Q: What is the target?

A: It is a tail assembly chaperone protein, or possibly one domain of it. The binder is a nanobody.

Q: Where is the site, given these starting sequences?

Target: MREAKTITLQDGERKFTFSIKPMSALKAERWLIRAAFALGGGLSSLTKDADATEIVKALSSVDYDKVAPLWDELLSCCEIVQGGATIPVDADTLDGKIDYPTTVFLLKAAAVQANFGFFGKGGFSHFLSTMRGVLTS

Nanobody: QVQLVESGGGLVQAGGSLRLSCGASGTTSNIYFMGWYRQASGKQRELVASILLGTLINYADSVKGRFTISRDNAKNTVYLQMNSLKPEDTAVYYCKASLVRGGGFYAYWGQGTQVTVSS

Structure prediction before any mutation:
Amino acid sequence: MREAKTITLQDGERKFTFSIKPMSALKAERWLIRAAFALGGGLSSLTKDADATEIVKALSSVDYDKVAPLWDELLSCCEIVQGGATIPVDADTLDGKIDYPTTVFLLKAAAVQANFGFFGKGGFSHFLSTMRGVLTS
Amino acid sequence: QVQLVESGGGLVQAGGSLRLSCGASGTTSNIYFMGWYRQASGKQRELVASILLGTLINYADSVKGRFTISRDNAKNTVYLQMNSLKPEDTAVYYCKASLVRGGGFYAYWGQGTQVTVSS
């Protein structure tokens, strides 16, 4: 069972706490396949020691229309924890509460790691190998 | 500007234990990722264990239950406790840290420390 993870991100002088619940295994697999196709040849630029932030950077370098649904799905795993309540993460809540693009970038990276960081043998290395396998099959 | 220094490597018999340390020095505010990678002779470097944002821990399947990563955020130091060591754990172990500064993302690697597990 993949349990929710709690993180705190610095946004300038402010801190926000997020809860991230990984997607179901089927949704994560579908997300991975779609991400691999969106990256296409760009996947070859990721080294075997790439971390979650390098994956976010690579996906941010491709056609926006291809990746926007992927980001929406990934961010939908996240909620802001505030005053004993949770607030769903989406574009409106981020625009209303988060000041810095680097905070959004790190949230995406945290969501990638929460979903794929222990994927198969080798952890993140296996995740990258699987994406490459999708493109070569 | 960050410098990473690994320590704690060495020669140990199978079944033994080692504890690796990696201290980050320099401008170390905003380090959001620290992790351990290893590279055996003739093989590709692989992730062993990592911590993202102080709480999101990841382990390679081959080390789960045997290795434990921890981080002292105040000291910007990451540790790898390696128990029940096997000859296949023999490798150069590298520390990696990633940080955000001035709107940019930076990654730094240590020089590596050799771990040798004899049968």
């Amino acid at each position: 069972m993949r349990e929710a993870k709690t993180i705190t991100l610095q946004d300038g002088e402010r801190k926000f706490t997020f809860s991230i619940k990984p997607m179901s295994a089927l949704k994560a697999e579908r997300w991975l396949i779609r991400a691999a196709f969106a990256l296409g040849g760009g996947l070859s630029s990721l080294t075997k020691d790439a971390d979650a932030t390098e994956i976010v950077k690579a996906l941010s370098s491709v056609d926006y229309d291809k990746v926007a649904p992927l980001w929406d799905e990934l961010l939908s795993c996240c909620e802001i924890v505030q005053g004993g309540a949770t607030i769903p993460v989406d574009a409106d809540t981020l625009d209303g509460k988060i000041d810095y693009p680097t905070t959004v970038f790190l949230l995406k990276a945290a969501a990638v790691q929460a979903n794929f960081g222990f994927f198969g043998k080798g952890g993140f290395s296996h995740f990258l190998s699987t994406m490459r396998g999708v493109l070569t099959s | 500007q960050v410098q990473l220094v690994e320590s704690g490597g060495g020669l140990v018999q199978a079944g033994g234990s080692l504890r690796l340390s990696c201290g980050a020095s320099g401008t170390t505010s905003n380090i959001y990722f620290m992790g351990w990678y290893r590279q055996a002779s003739g093989k590709q470097r692989e992730l062993v264990a990592s911590i993202l944002l102080g709480t999101l821990i990841n382990y390679a399947d081959s080390v789960k239950g045997r290795f434990t990563i921890s981080r002292d955020n105040a000291k910007n130091t990451v540790y790898l406790q390696m128990n029940s060591l096997k000859p296949e754990d023999t490798a150069v172990y590298y520390c990696k840290a990633s940080l955000v500064r001035g709107g940019g993302f930076y990654a730094y690697w240590g020089q590596g420390t050799q771990v040798t597990v004899s049968s």

A: It spans target helices around Thr53 to Lys57 and Thr102 to Gln113, strand residues from Lys5 to Leu9, and loops around Asp51 and Gly117 to Gly122. Numbering is sequential along each chain, with no antibody scheme. All structures and outcomes here are computed, not measured.

Q: What does swapping serine 50 to asparagine in the nanobody's CDR2 do?

A: Ser50 has no assignable contacts, since the starting design lacks a reliable pose. The mutant ranks far higher and becomes the current lead. Asn50 hydrogen-bonds to target Gln113, suggesting that the longer amide reaches a partner that anchors the complex.

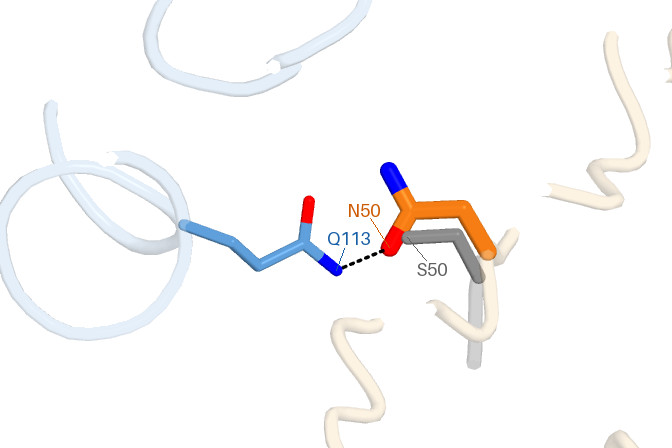
Serine 50 to asparagine beside target Gln113, with the old side chain gray, the new one orange and target residues blue. The close-ups each come from a single predicted structure, whose polar contacts are dashed; the text counts only contacts that most of the models share.

Q: What about leucine 52 to phenylalanine, also in CDR2?

A: Leu52 rests against target Ala109 and Gln113. Predicted binding is essentially unchanged, so leucine stays. The ring adds target Thr53 and Ala110, but hydrogen bonds to target Lys48, Asp49 and Asp51 disappear elsewhere, perhaps cancelling the gain.

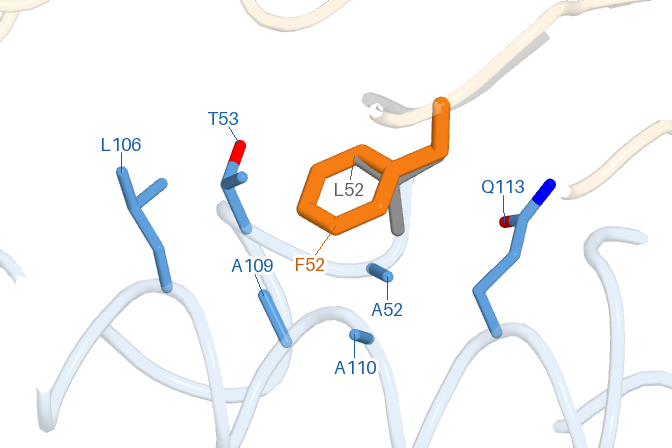
Leucine 52 to phenylalanine, with target Thr53, Ala109, Ala110 and Gln113.

Q: And asparagine 50 to tyrosine?

A: Asn50 supplies the hydrogen bond to target Gln113. This mutant scores far below the current lead. No dependable pose remains; the ring is probably too large to stand in for the amide.

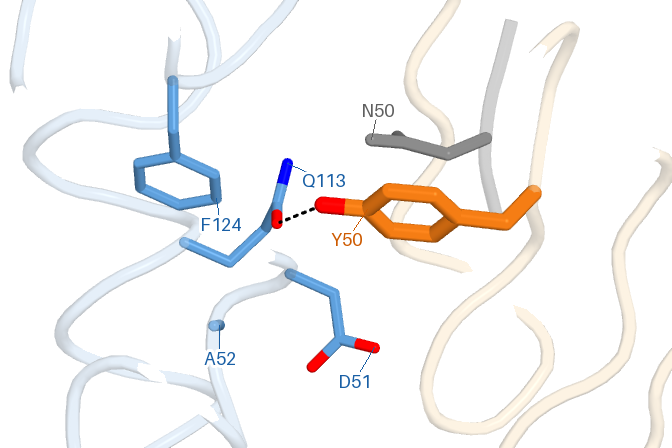
Asparagine 50 to tyrosine, with target Asp51, Ala52, Gln113 and Phe124.

Q: Suppose leucine 52 to phenylalanine comes with serine 98 to aspartate in CDR3?

A: Leu52 touches target Ala109 and Gln113, while Ser98 hydrogen-bonds to target Asp51. The predicted effect is strongly negative, and the placement becomes uncertain. Phe52 alone is tolerated, so suspicion falls on Asp98, which may repel target Asp51.

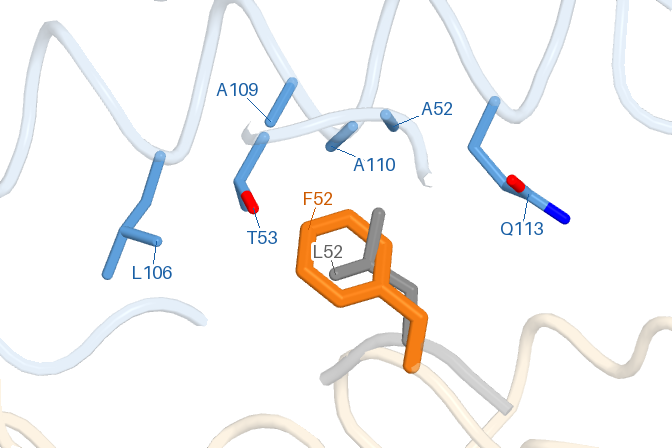
Leucine 52 to phenylalanine, with target Thr53, Leu106, Ala109 and Gln113.

Q: How does phenylalanine 33 to lysine fare in CDR1?

A: Phe33 lies against target Asp51. Predicted binding is reduced. Lys33 forms a salt bridge with that aspartate and a hydrogen bond to target Thr53, but the pose shifts and the nanobody's Tyr37 loses target Asp49. Pairing charges apparently cannot replace the ring's packing.

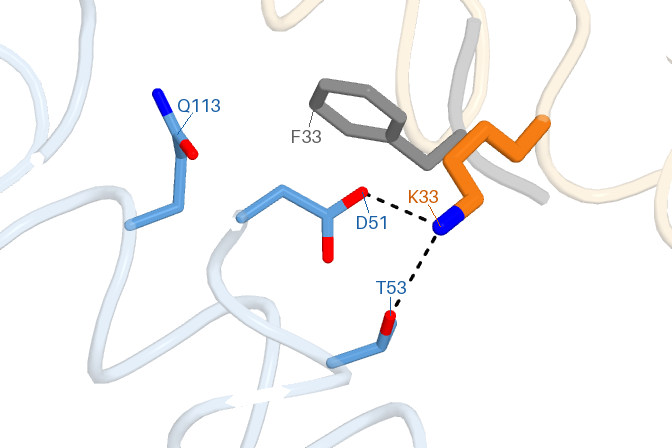
Phenylalanine 33 to lysine, with target Asp51, Thr53 and Gln113.

Q: What of asparagine 30 to serine with phenylalanine 33 to glycine?

A: Asn30, also in CDR1, has no lasting contact, and Phe33 covers target Asp51. The pair ranks far lower, with no trustworthy pose. Removing the ring may leave a gap, though the two swaps cannot be separated here.

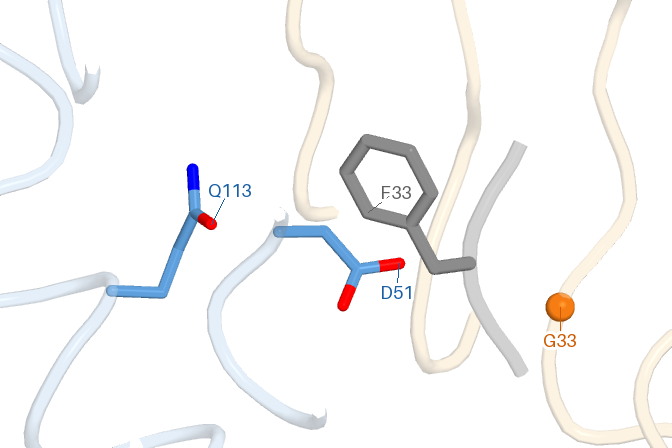
Phenylalanine 33 to glycine, with target Asp51 and Gln113.

Q: And leucine 52 to histidine with serine 98 to aspartate?

A: The original residues meet target Ala109 and Gln113, and target Asp51, respectively. Predicted binding is greatly reduced, and the pose is unresolved. Charge repulsion at Asp98 is again plausible, leaving histidine's own effect unknown.

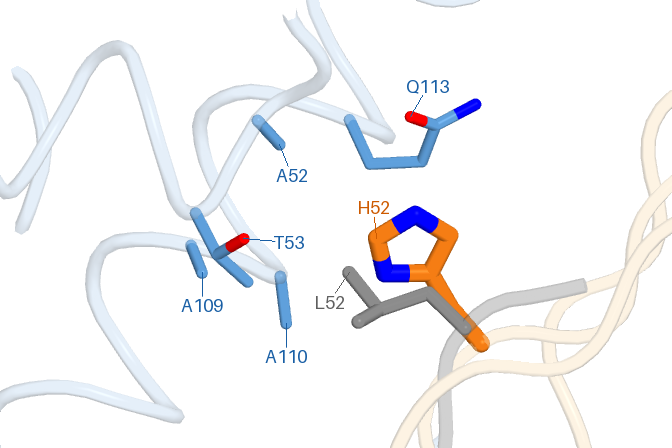
Leucine 52 to histidine, with target Thr53, Ala109, Ala110 and Gln113.

Q: What happens with threonine 55 to isoleucine in CDR2?

A: Thr55 only grazes target Thr6 and Ile7. The mutant scores far below the current lead and has no reliable pose. Such faint contacts do not explain the drop, though the hydroxyl might help shape the loop.

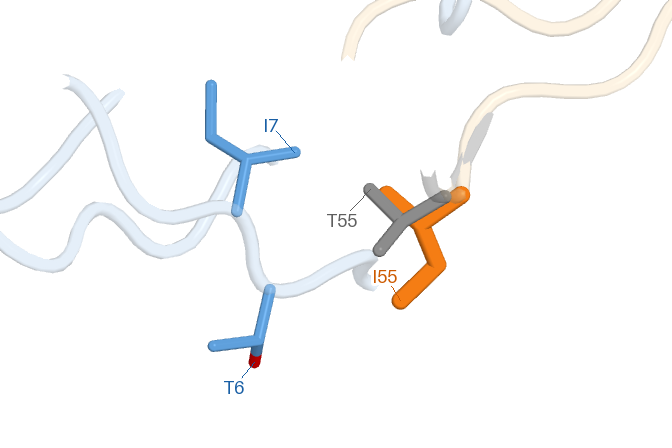
Threonine 55 to isoleucine, with target Thr6 and Ile7.

Q: How about tyrosine 32 to glutamate in CDR1?

A: Tyr32 leans on target Leu106. Predicted binding is improved, and this mutant, which retains Asn50, becomes the current lead. Glu32 leans on the same leucine, so the contacts leave the gain unexplained.

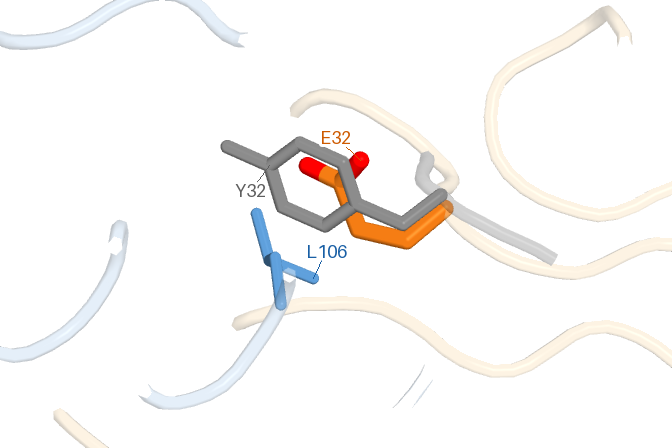
Tyrosine 32 to glutamate, with target Leu106.

Q: With Glu32 in place, what does leucine 52 to phenylalanine do?

A: Leu52 now touches target Ala109, Ala110 and Gln113. The mutant ranks about level with the current lead. Phe52 adds target Thr53, while the nanobody's Phe105 loses its backbone hydrogen bond to target Lys57, which looks like another even trade.

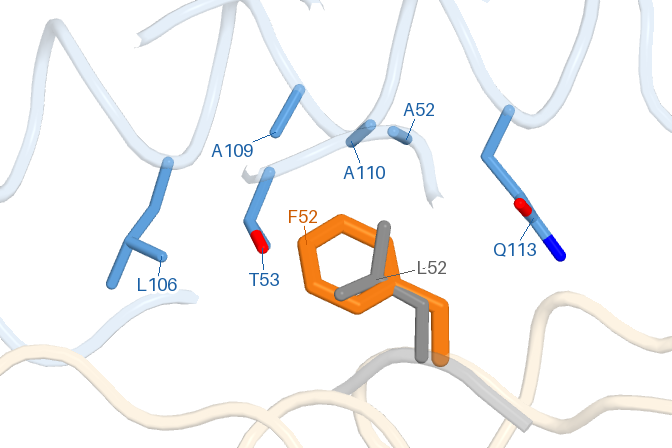
Leucine 52 to phenylalanine, with target Thr53, Ala109, Ala110 and Gln113.

Q: What if leucine 52 to phenylalanine accompanies tyrosine 106 to proline in CDR3?

A: Leu52 has those same helix contacts, and Tyr106 just brushes target Lys57. The predicted effect is neutral, and neither swap is kept. Phe52 extends to target Thr53 and Leu106, while Pro106 makes no steady contact, suggesting that the tyrosine is dispensable.

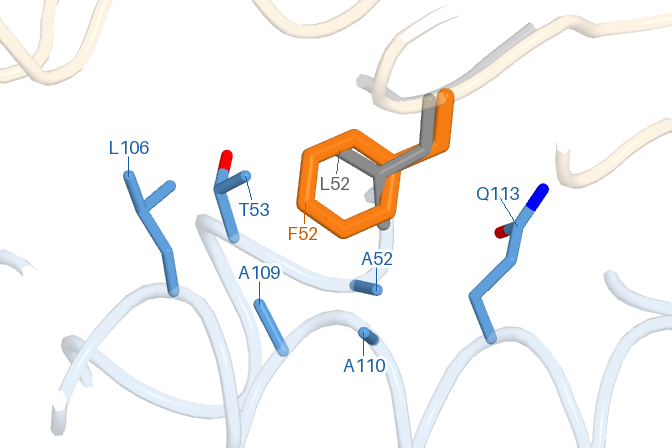
Leucine 52 to phenylalanine, with target Thr53, Leu106, Ala109 and Gln113.

Q: And phenylalanine 33 to serine?

A: Phe33 sits against target Asp51. This mutant ranks far lower and cannot be placed with confidence. Together with the lysine and glycine mutants, it suggests that the position needs a broad packing surface.

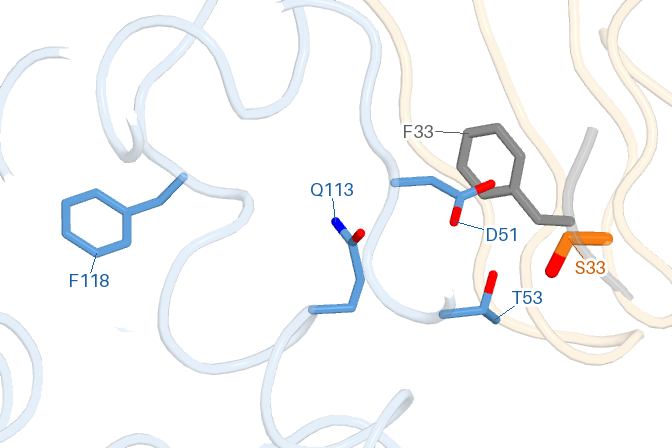
Phenylalanine 33 to serine, with target Asp51, Thr53, Gln113 and Phe118.

Q: What does serine 98 to aspartate do alone?

A: Ser98 hydrogen-bonds to target Asp51. Predicted binding is sharply reduced. In a shifted pose, Asp98 bonds to target Thr53 and forms a salt bridge with target Lys57, while other nanobody residues lose hydrogen bonds to the backbone of target Lys48 and Asp49. Repulsion from Asp51 would fit both this and the double mutants carrying Asp98.

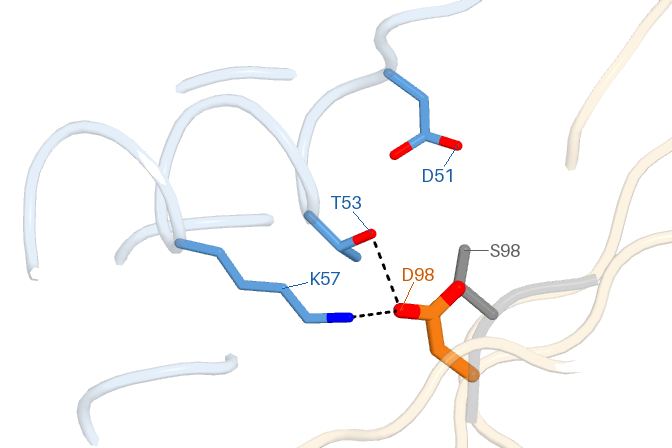
Serine 98 to aspartate, with target Asp51, Thr53 and Lys57.

Q: How does alanine 107 to threonine fare in CDR3?

A: Ala107 scarcely reaches target Glu54. The mutant scores about the same, so alanine stays. Thr107 is equally peripheral, and the nanobody's nearby Phe105 exchanges some contacts for others, apparently without net benefit.

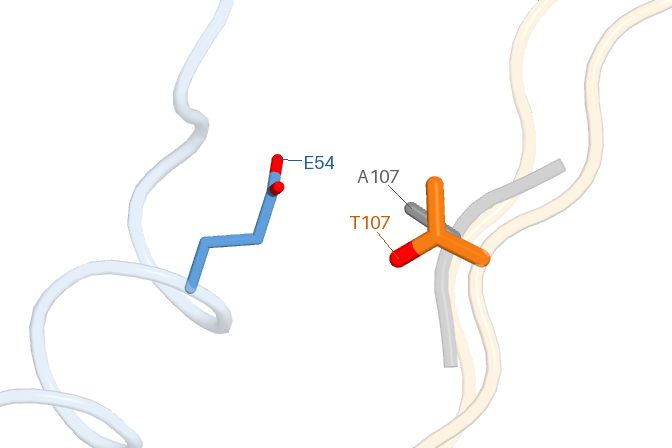
Alanine 107 to threonine, with target Glu54.

Q: What about valine 100 to isoleucine, in the same loop?

A: Val100 has no consistent target contact. Predicted binding is about unchanged, and the current lead stands. Ile100 reaches target Thr102 and Leu106, but the nanobody's Phe105 leaves that leucine, possibly offsetting the gain.

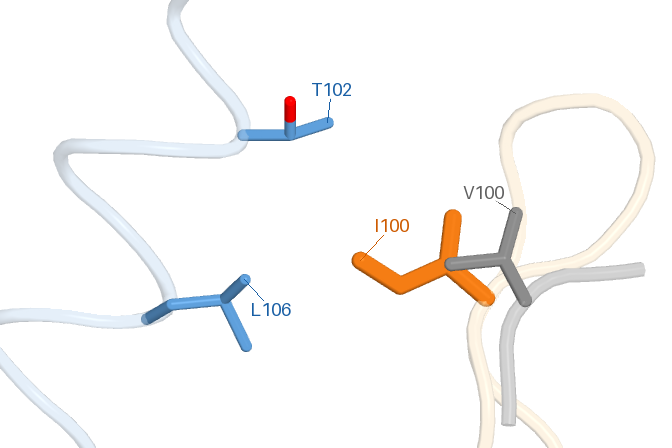
Valine 100 to isoleucine, with target Thr102 and Leu106.

Q: And asparagine 58 to tyrosine in CDR2?

A: Asn58 touches target Gly117. The mutant ranks alongside the current lead without replacing it. Tyr58 also meets target Phe118 and hydrogen-bonds to the backbone of target Gly122. Contacts with a glycine-rich, probably flexible loop may be worth little.

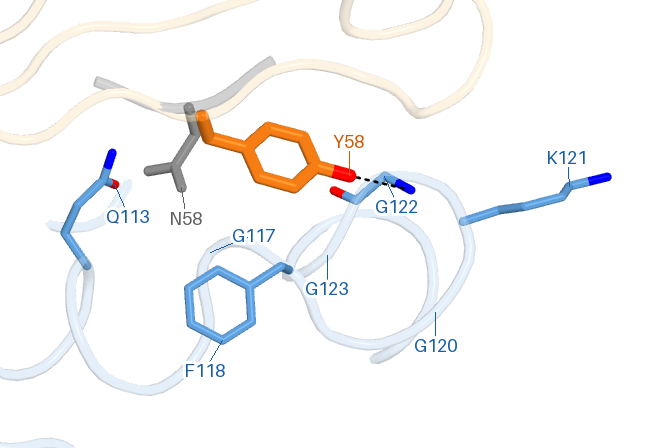
Asparagine 58 to tyrosine, with target Gly117, Phe118 and Gly122.

Q: What does asparagine 50 to tyrosine do alongside Glu32?

A: Asn50 still bonds to target Gln113. The predicted effect is strongly negative, again without a dependable pose. Asparagine outranks both the smaller serine and the larger tyrosine, which points to a need for the right size and bonding geometry.

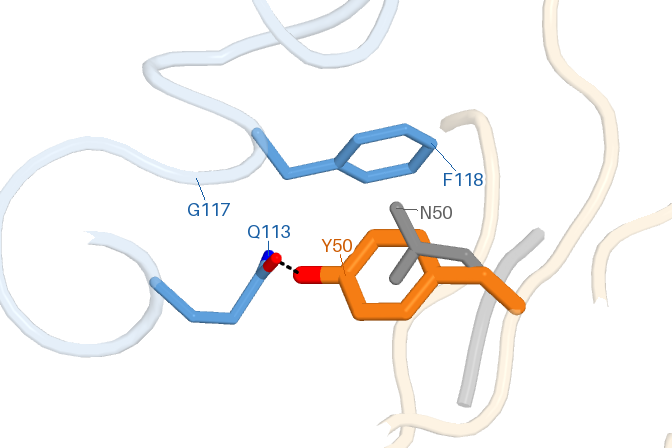
Asparagine 50 to tyrosine, with target Gln113, Gly117 and Phe118.

Q: What about valine 100 to isoleucine with tyrosine 106 to proline?

A: Val100 lacks a steady partner, and Tyr106 skims target Lys57. The mutant scores above the current lead and replaces it. Ile100 meets target Thr102, while Pro106 has no lasting contact. The nanobody's Asp61 gains a hydrogen bond to the backbone of target Lys121, although those to target Lys48 and Asp49 vanish. Proline may stiffen CDR3 in a way that suits isoleucine, but neither swap earns sole credit: Ile100 alone is neutral, as is Pro106 with Phe52.

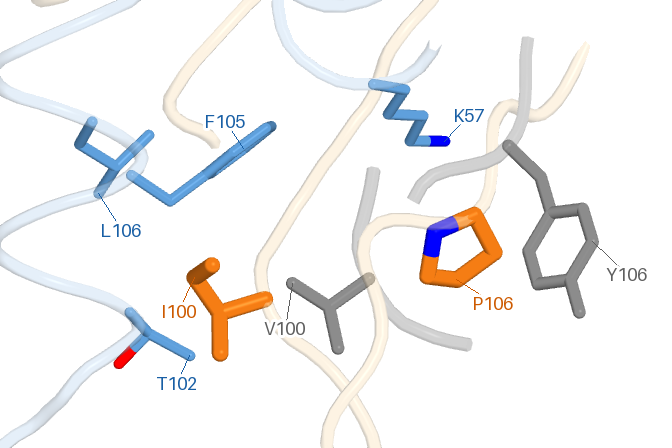
Valine 100 to isoleucine and tyrosine 106 to proline, with target Lys57, Thr102, Phe105 and Leu106.

Q: Which design is best overall?

A: That mutant, carrying Glu32, Asn50, Ile100 and Pro106. It ranks far higher than the start and has a confidently predicted interface.

Final nanobody: QVQLVESGGGLVQAGGSLRLSCGASGTTSNIEFMGWYRQASGKQRELVANILLGTLINYADSVKGRFTISRDNAKNTVYLQMNSLKPEDTAVYYCKASLIRGGGFPAYWGQGTQVTVSS

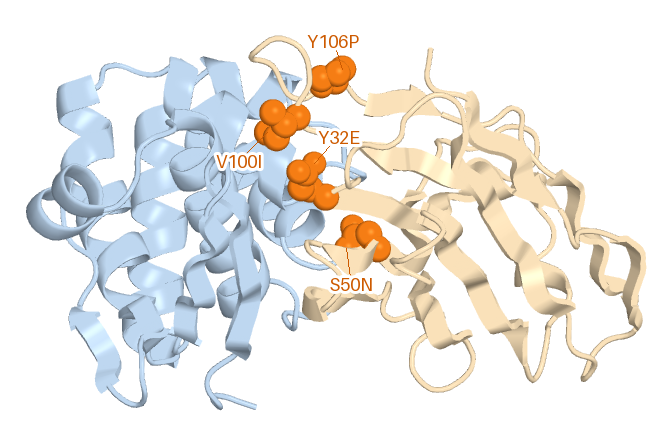
The whole final complex, with the target pale blue, the nanobody pale orange and side chains that differ from the start as orange spheres.

Q: What does this target want from a binder?

A: The predictions favor a compact amide at nanobody position 50 for target Gln113, an aromatic ring at 33 against target Asp51, and serine over aspartate at 98. They also favor threonine at 55, glutamate at 32, and isoleucine at 100 paired with proline at 106, for less clear reasons.

Around these, the nanobody's Leu52, Leu53 and Leu56 provide hydrophobic packing on the target's Gln113 helix and strand residues. Its Lys96 forms salt bridges with target Asp51 and Glu54, its Phe105 lies against target Thr53, Phe105 and Leu106, and its framework Tyr37 and Asp61 meet the target's loops.

The predictions argue against tyrosine at 50, losing the ring at 33, aspartate at 98 and isoleucine at 55. Extra bulk at 52, 58 or 107 is tolerated but brings no predicted gain, and the new salt bridges that come with a shifted pose do not make up for what is lost.